# Minibinder variants against a Lactobacillaceae NUDIX protein

The target is a NUDIX domain-containing protein from Lactobacillaceae.

Target sequence: MKIFGSKNKGVNYHVRMGAYAVIFKNQYRNEIGLIRAQGQQYFLPGGGIEQGETAEATLIREMLEETGYSIKNYYPLCHAQRYFISTLPVKRPMLSDGYFFTSQLDQKIQKPTEKDNYFEWVNIKDCEKLLFHIHQYYAVQQALKETTTTHELK

Starting binder, the first template: SFNLADLTPDQLKAFEGFWEFFFAIADKDPALYETLFSSDPDFAEARDEAFSKIFKKFLEEEGSKYPVDPKELFKIAKKALRISIRQQ

Here is the predicted structure of the unmutated complex.
């Protein structure tokens, strides 16, 4: 498990558990699927794990909400965390506790149901500067390493 | 895009006062917190209703402290909530 940021002693952090997917457009992996949110911030597709959900169920649900697509071939990739101070609505100590998967889009099932979140294919070279969370970029780096090694050997 | 620097000093004080009030309620009630910060469309109506109730209670109890237009403060606060939901 990789941890980003520093936990300050005596500070209470609000924990948010989430499930997220690294999705490449094709086998060349030169384009990655990101969500552009209101405020021009970018995130991996996914979101908060709700009561009684597995990380896999969360990912399936969030993909339908955000993109309207079902997913296939979703495999655990890594677990990574980030301690940070939110800026909105006010400064709060936060822990983003991310469960990351590799996955592929499958079929368009419906129109996306989340307002002001837009799925976009983004050039992988821009991914680091666009992603809001550094631990999400870490997951992208792991996907690029594992996919190359795993698929090339098999 | 949303930027706190665009708020007047009075708006910023009201914004901070509201969110202090908001978290005083939400941090004590995990189910309410989950509803308020849900990105699930099935919870959107419940979230909007809960947010509006907290905002109205803030205006009733503390609104006279802040010389700002309540309608503008509500718009600003709601936009900040939507952005915050995604950042979490």
């Amino acid at each position: 498990m990789k941890i980003f940021g520093s936990k300050n002693k005596g500070v209470n952090y609000h924990v948010r558990m989430g499930a997220y997917a690294v999705i490449f457009k094709n086998q060349y992996r030169n384009e990655i699927g990101l969500i552009r949110a209101q405020g021009q911030q970018y995130f991996l597709p996914g979101g908060g794990i709700e009561q009684g959900e597995t990380a896999e169920a969360t990912l399936i649900r969030e993909m339908l909400e955000e993109t309207g697509y079902s997913i296939k071939n979703y495999y655990p990739l890594c677990h990574a965390q980030r301690y940070f101070i939110s800026t909105l609505p006010v400064k709060r100590p936060m822990l983003s506790d991310g469960y990351f998967f590799t996955s592929q889009l499958d079929q368009k099932i419906q129109k996306p149901t989340e307002k002001d979140n837009y799925f976009e294919w983004v050039n992988i070279k821009d991914c680091e500067k666009l992603l809001f969370h550094i631990h999400q970029y870490y997951a992208v780096q792991q996907a690029l390493k594992e996919t190359t090694t795993t698929h090339e050997l098999k | 895009s949303f930027n706190l620097a665009d708020l007047t000093p009075d708006q910023l004080k009201a914004f901070e006062g509201f969110w202090e009030f908001f978290f005083a309620i939400a941090d004590k009630d995990p189910a309410l917190y989950e509803t308020l910060f849900s990105s699930d469309p099935d919870f959107a109506e419940a979230r909007d209703e809960a947010f509006s109730k907290i905002f109205k209670k803030f205006l009733e109890e503390e609104g006279s402290k802040y010389p700002v237009d309540p309608k503008e403060l509500f718009k600003i606060a709601k936009k900040a909530l939507r952005i915050s939901i995604r950042q979490q």

All structures and binding effects here are computed rather than measured, and may be mistaken.

## The binder loop facing target E50 and E65

The first candidate combines D40S and F43K and is predicted to boost binding. Binder D40 sits near the like charges of target E50 and E65, whereas serine hydrogen-bonds to E65. Binder F43 has no stable partner, while the lysine forms a salt bridge with target E50. Both edits plausibly suit this acidic patch, though their shares cannot be separated. Both enter the template.

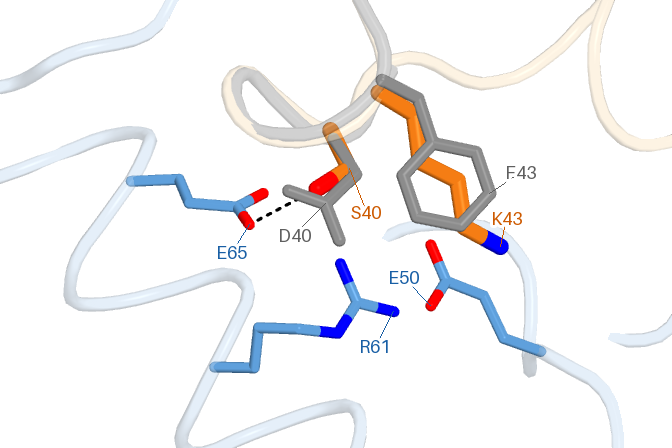
D40S and F43K near target E50, R61 and E65, with old side chains gray, new ones orange and target residues blue. In every panel, a dashed line is a polar contact in that particular model; the description keeps to bonds found in a majority of the models.

## Helices 1 and 4 at the target's E66 pocket and L88–V90 loop

W19F with R86K is predicted to be beneficial, and both are kept. In binder helix 1, phenylalanine covers target P89 and V90 as tryptophan does. In helix 4, lysine retains arginine's contacts with target I35, A37 and F43, its hydrogen bond to the G46 backbone and its salt bridge with E66. The bond to the target L44 backbone goes, as does one between binder S84 and the target L88 backbone. These contacts do not explain the gain.

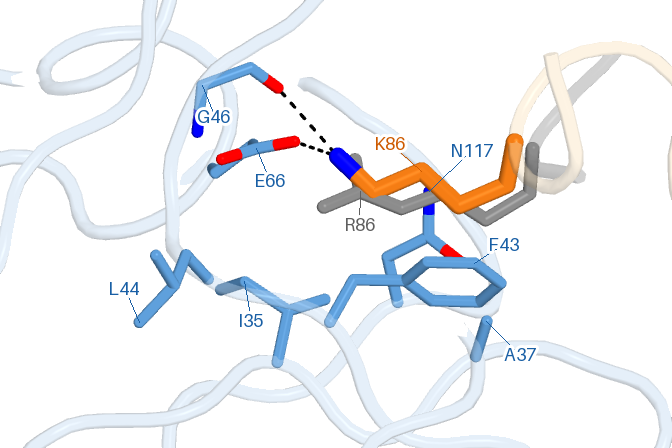
R86K among target I35, A37, F43, L44, G46 and E66.

F15Y, in helix 1, ranks higher than the template and is carried forward. The binder's ring rests against target P89 either way, but tyrosine adds a hydrogen bond to that residue's backbone. Since the hydroxyl is the only chemical difference, this bond is the likely source of the gain.

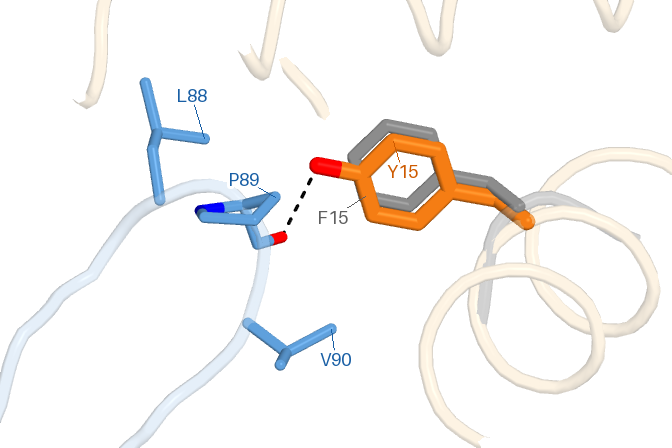
F15Y beside target L88, P89 and V90.

Y33Q with S84M is predicted to diminish binding sharply. Binder Y33, in helix 2, lies against target H14 and hydrogen-bonds to it, while glutamine hardly reaches it. Methionine extends the contact of position 84, in helix 4, from target L88 to P89. Some contacts appear elsewhere, but binder S39, R82 and K86 lose polar links to target E114, D116 and G46, respectively. Either the missing ring or the added bulk could be responsible, and neither edit is kept.

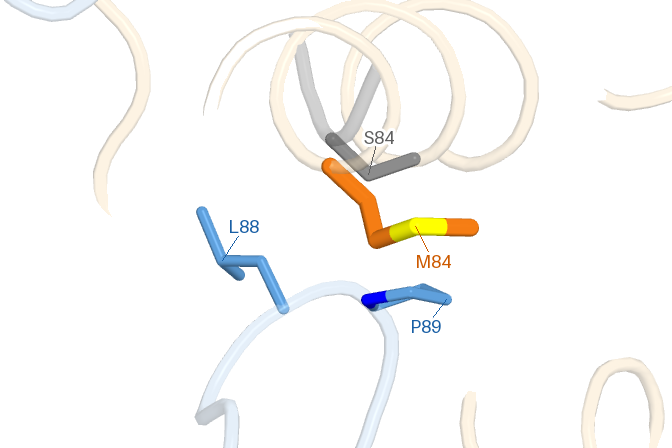
S84M beside target L88 and P89.

S84E alone ranks far lower than the template. Like methionine, glutamate touches target L88 and P89, where serine meets only L88. The added contact does not itself explain the drop. One reading that fits both replacements is that a long side chain crowds this target loop, and glutamate may also pay for placing a charge against a nonpolar surface.

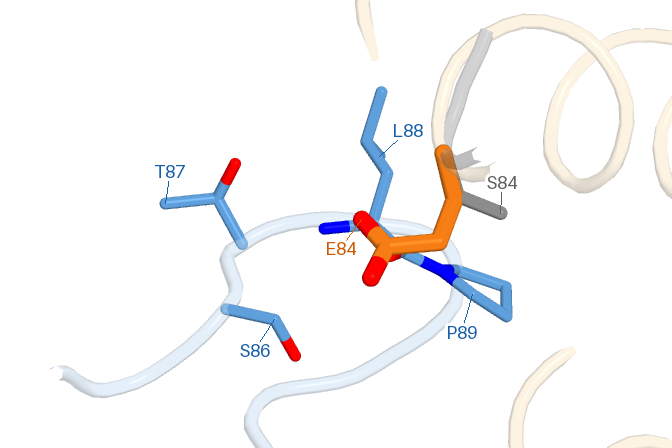
S84E alongside target S86, T87, L88 and P89.

## The acidic sites around target E65 and D116

D42R together with R82Y is predicted to boost binding, and the pair joins the template. Binder loop residue D42 makes no lasting contact, but arginine forms salt bridges with target E50 and E65, despite the positive target R61 nearby. In helix 4, position 82 trades its salt bridge with target D116 for packing against that residue and a hydrogen bond to the K115 backbone. The backbone of binder I85 also gains a bond to target R16. Better charge matching is a plausible contributor, though neither edit is isolated here.

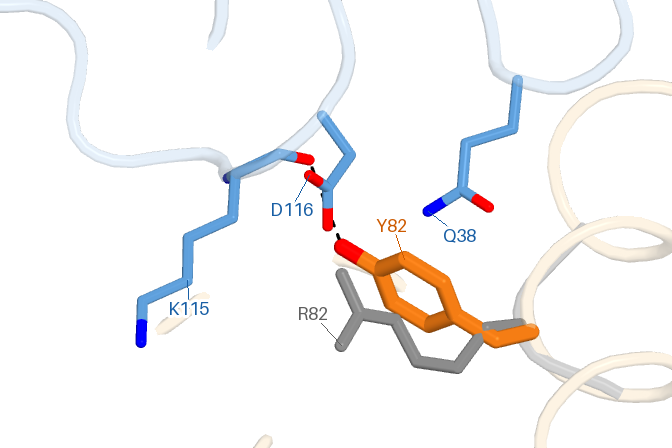
R82Y near target Q38, K115 and D116.

## Binder position 19 over target P89 and V90

F19V is predicted to be strongly deleterious. Binder F19 spans target P89 and V90, whereas valine reaches only V90. Tryptophan also covers both, which suggests that the site needs a broad side chain and that hydrophobicity alone is insufficient. Valine's weaker preference for helices may add to the cost.

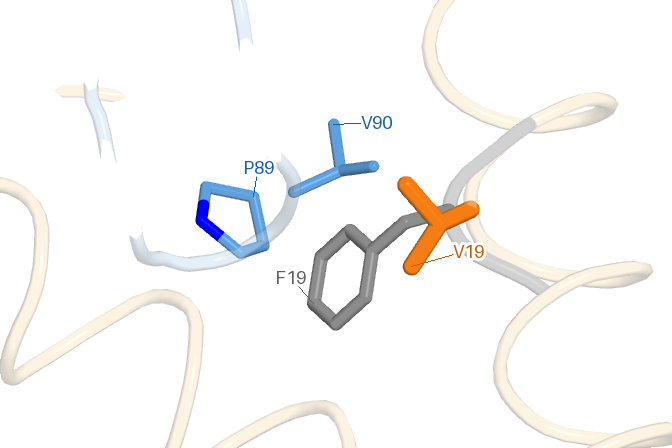
F19V against target P89 and V90.

The candidate carrying F19P and F37V ranks far lower. In the template, binder F19 lies on target P89 and V90, and binder F37, in helix 2, only grazes target R16 and P89. The variant cannot be placed reliably on the target, so its contacts are unknown. Proline probably disturbs helix 1 as well as removing the ring, but F37V may also contribute. Both phenylalanines stay.

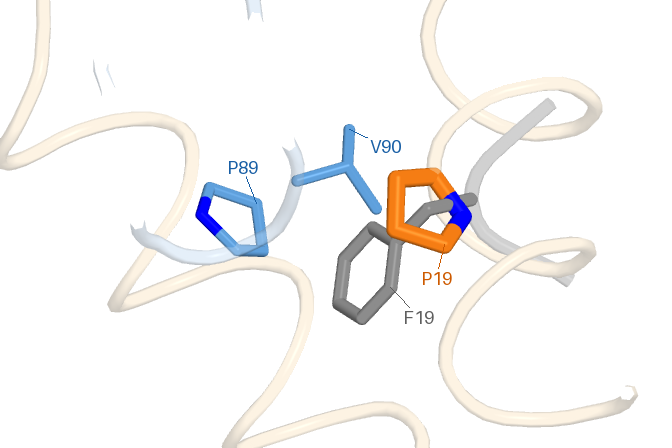
F19P laid onto the template's pose, beside target P89 and V90.

## Binder position 86 in the E66 pocket

D27Y with K86W is predicted to diminish binding greatly. The salt bridge from binder D27, in helix 1, to target R92 becomes a hydrogen bond. Tryptophan at 86 contacts target I35, A37, F43, E66 and N117, but lacks lysine's salt bridge with E66 and its bond to the G46 backbone. Among other shifts, binder E34 leaves target E50 and Q51. Wider packing apparently cannot replace the lost charge pairs, and the template is unchanged.

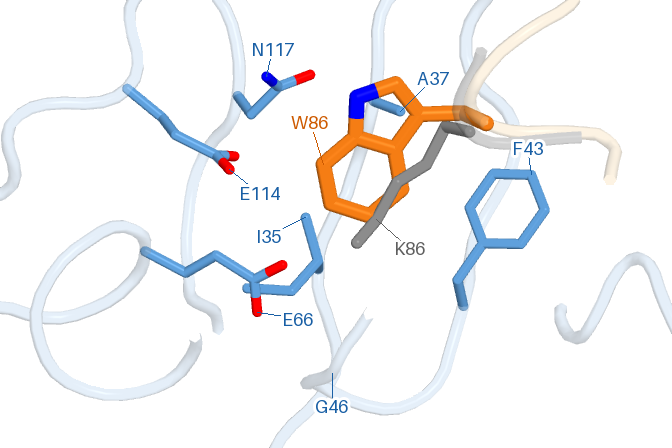
K86W among target I35, A37, F43, G46, E66 and N117.

Combining E34Q with K86R gives a candidate that ranks lower. Glutamine at binder position 34, in helix 2, stays against target E50 without the charge repulsion, and its hydrogen bond moves from the backbone of target Q51 to that of I49. Arginine keeps lysine's contacts and adds target I35 and the L44 backbone, while binder Y82 slips off target D116. The contacts offer no clear explanation, although both comparisons of lysine with arginine favor the lysine design, each with another edit present.

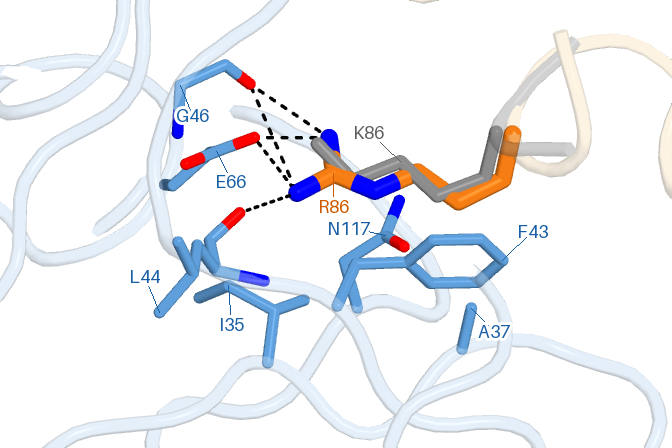
K86R among target I35, A37, F43, L44, G46 and E66.

Y82K plus K86L is predicted to be deleterious. Lysine at binder position 82 forms a salt bridge with target D116 but gives up the bond to the K115 backbone. Leucine at 86 touches only target A37, leaving F43, G46 and E66, and binder I85 loses its link to target R16. The emptier pocket is a likely cost, though the edit at 82 may share in it.

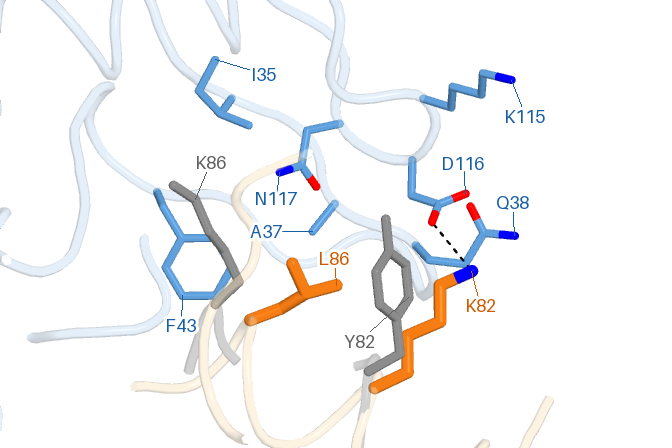
K86L and Y82K with target A37, F43, K115 and D116.

With I83S and K86Y, the design ranks lower than the template. Binder I83, in helix 4, nestles against target Q38 and L88, which serine scarcely reaches. Tyrosine at 86 keeps target A37 and F43 and hydrogen-bonds to E114 and N117 in place of the links to G46 and E66. Neighboring binder residues Y82, I85 and Q87 also lose contacts, though Q87 gains a bond to target T87. Reduced packing and the missing charge could both matter, and I83 and K86 remain.

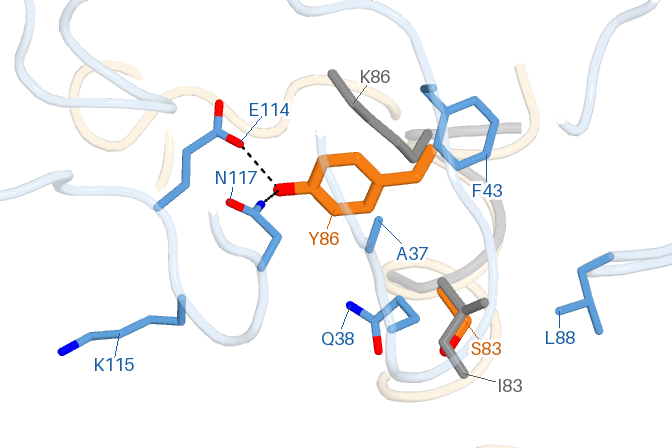
K86Y and I83S with target A37, Q38, F43, L88, E114 and N117.

## The polar contacts at target H14, E50 and R92

Y33E paired with E34V is predicted to diminish binding. Glutamate at binder position 33 leaves target H14 for a salt bridge with R16, and valine at 34 keeps no hold on target E50 or Q51. Target R16 gains a hydrogen bond from binder Q88 but loses that from I85, and binder Y82 comes off target D116. The new salt bridge seems insufficient to offset these losses.

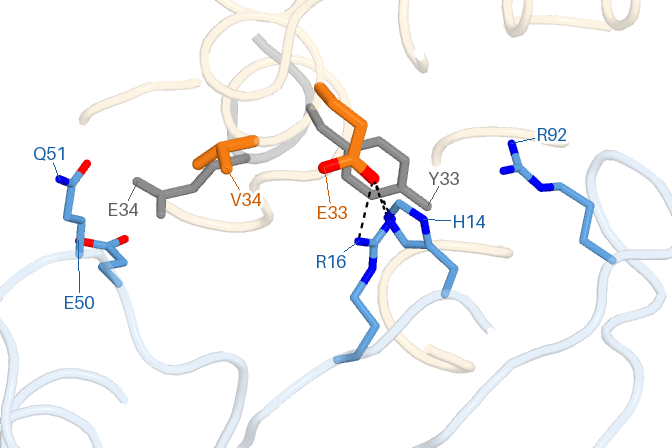
Y33E and E34V near target H14, R16, E50 and Q51.

R42E on its own is predicted to be deleterious. The binder's salt bridges to target E50 and E65 vanish, and glutamate finds no regular partner. Binder Y82 also loses its packing with target D116. Aspartate is similarly unengaged at this position, which supports the inference that the acidic patch prefers a positive charge here.

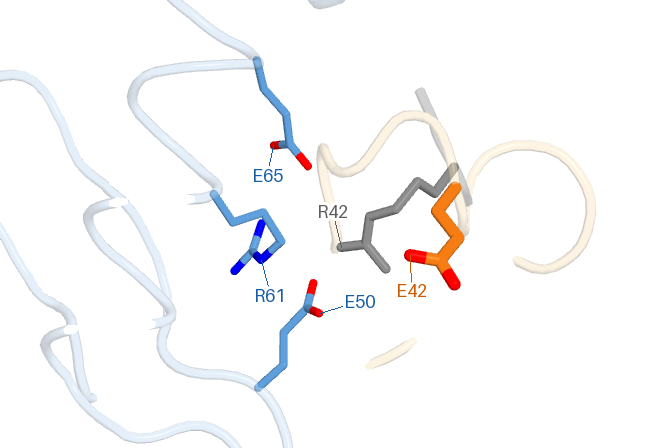
R42E near target E50, R61 and E65.

The single edit D27H ranks lower. Binder D27 pairs with target R92, whereas histidine only brushes it. Binder Y33 and Q88 pick up hydrogen bonds to target R92 and R16, while binder Y82 and I85 lose contacts with target D116 and R16. Because this edit stands alone, it points to the value of the salt bridge more directly than the candidate containing D27Y does.

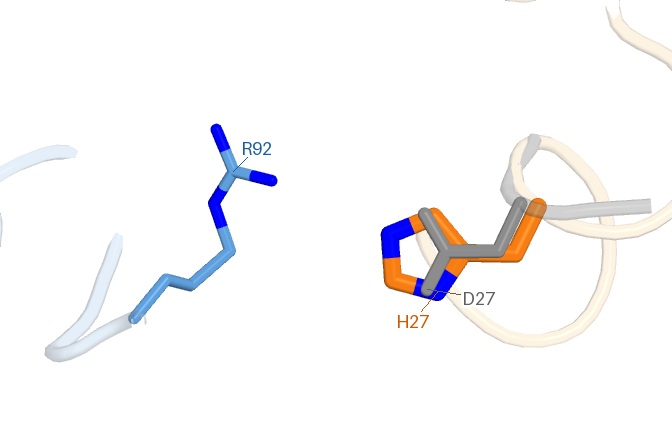
D27H beside target R92.

E34V with K43D is predicted to diminish binding. Valine again drops the contacts of binder E34 with target E50 and Q51. Aspartate at binder position 43 turns the salt bridge with target E50 into a meeting of like charges. The repulsion removed at 34 thus reappears at 43 while favorable contacts are lost, which probably accounts for the result.

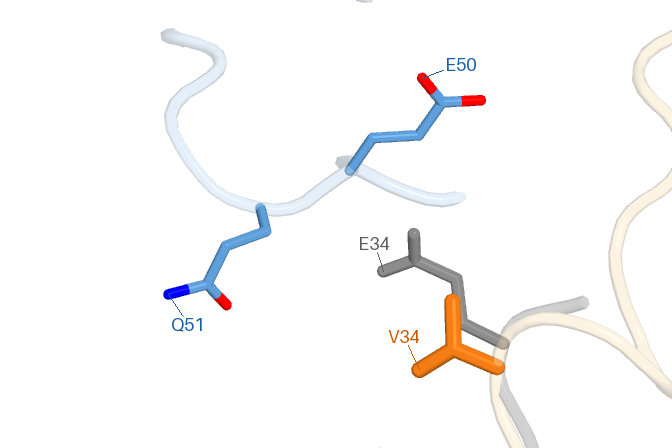
E34V beside target E50 and Q51.

F23Y together with E34H ranks lower than the template. Binder F23, in helix 1, lies across target P89, V90 and R92, and tyrosine keeps only V90 and R92. Histidine at 34 has no persistent target contact. Binder S84 now touches target P89, while binder Y82 leaves target D116. The hydroxyl may displace the ring, but the change at 34 could equally be the cause.

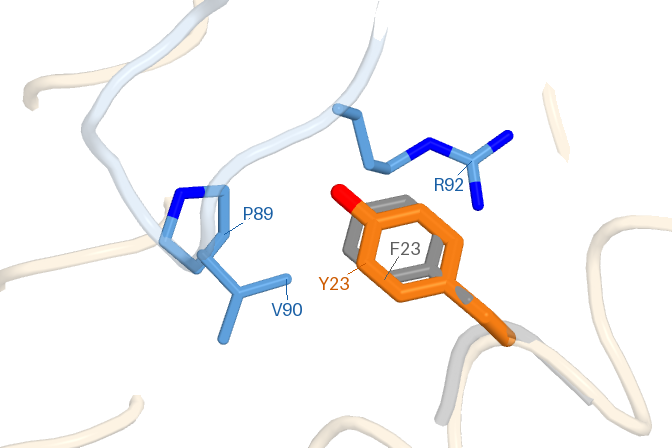
F23Y against target P89, V90 and R92.

## The whole interface

The best design is the template carrying F15Y, W19F, D40S, D42R, F43K, R82Y and R86K. It ranks far higher than the start, and its interface is predicted with confidence.

Final sequence: SFNLADLTPDQLKAYEGFFEFFFAIADKDPALYETLFSSSPRKAEARDEAFSKIFKKFLEEEGSKYPVDPKELFKIAKKALYISIKQQ

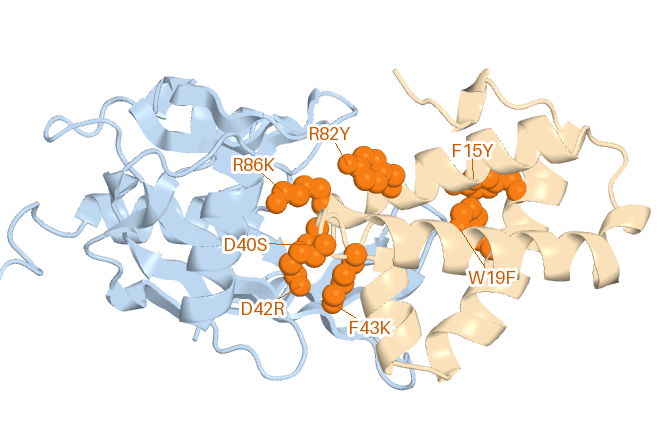
The final complex, with the target pale blue, the binder pale orange and side chains that differ from the start as orange spheres.

The predictions favor aromatic cover for the target's L88–V90 loop: binder Y15 with its hydrogen bond to the P89 backbone, F19 and F23, supported by I83 against target L88. They disfavor valine at 19, and probably proline. Position 84 is best left small, since both candidates with longer side chains rank far lower.

Around that loop, the predictions favor complementary charges. Binder D27 pairs with target R92, while binder R42 and K43, with a neutral S40, meet the patch formed by target E50 and E65. Acidic residues are best avoided at those three loop positions. At binder position 86, the favored residue is lysine, which lies along target A37 and F43 and reaches G46 and E66. Every candidate with an uncharged residue there ranks lower, though each carries a second edit.

Binder Y33 at target H14, Y82 at target K115 and D116, and E34 at target E50 and Q51 are also favored, on the evidence of paired edits only. E34 sits beside a like charge, yet no candidate that replaces it ranks higher. Binder F2, L4, S39, P41, I85, Q87 and Q88 contact the target but are never varied, so their preferences remain open. Overall, the predictions favor preserving the aromatic cover and matched charges over adding bulk to reach more of the target.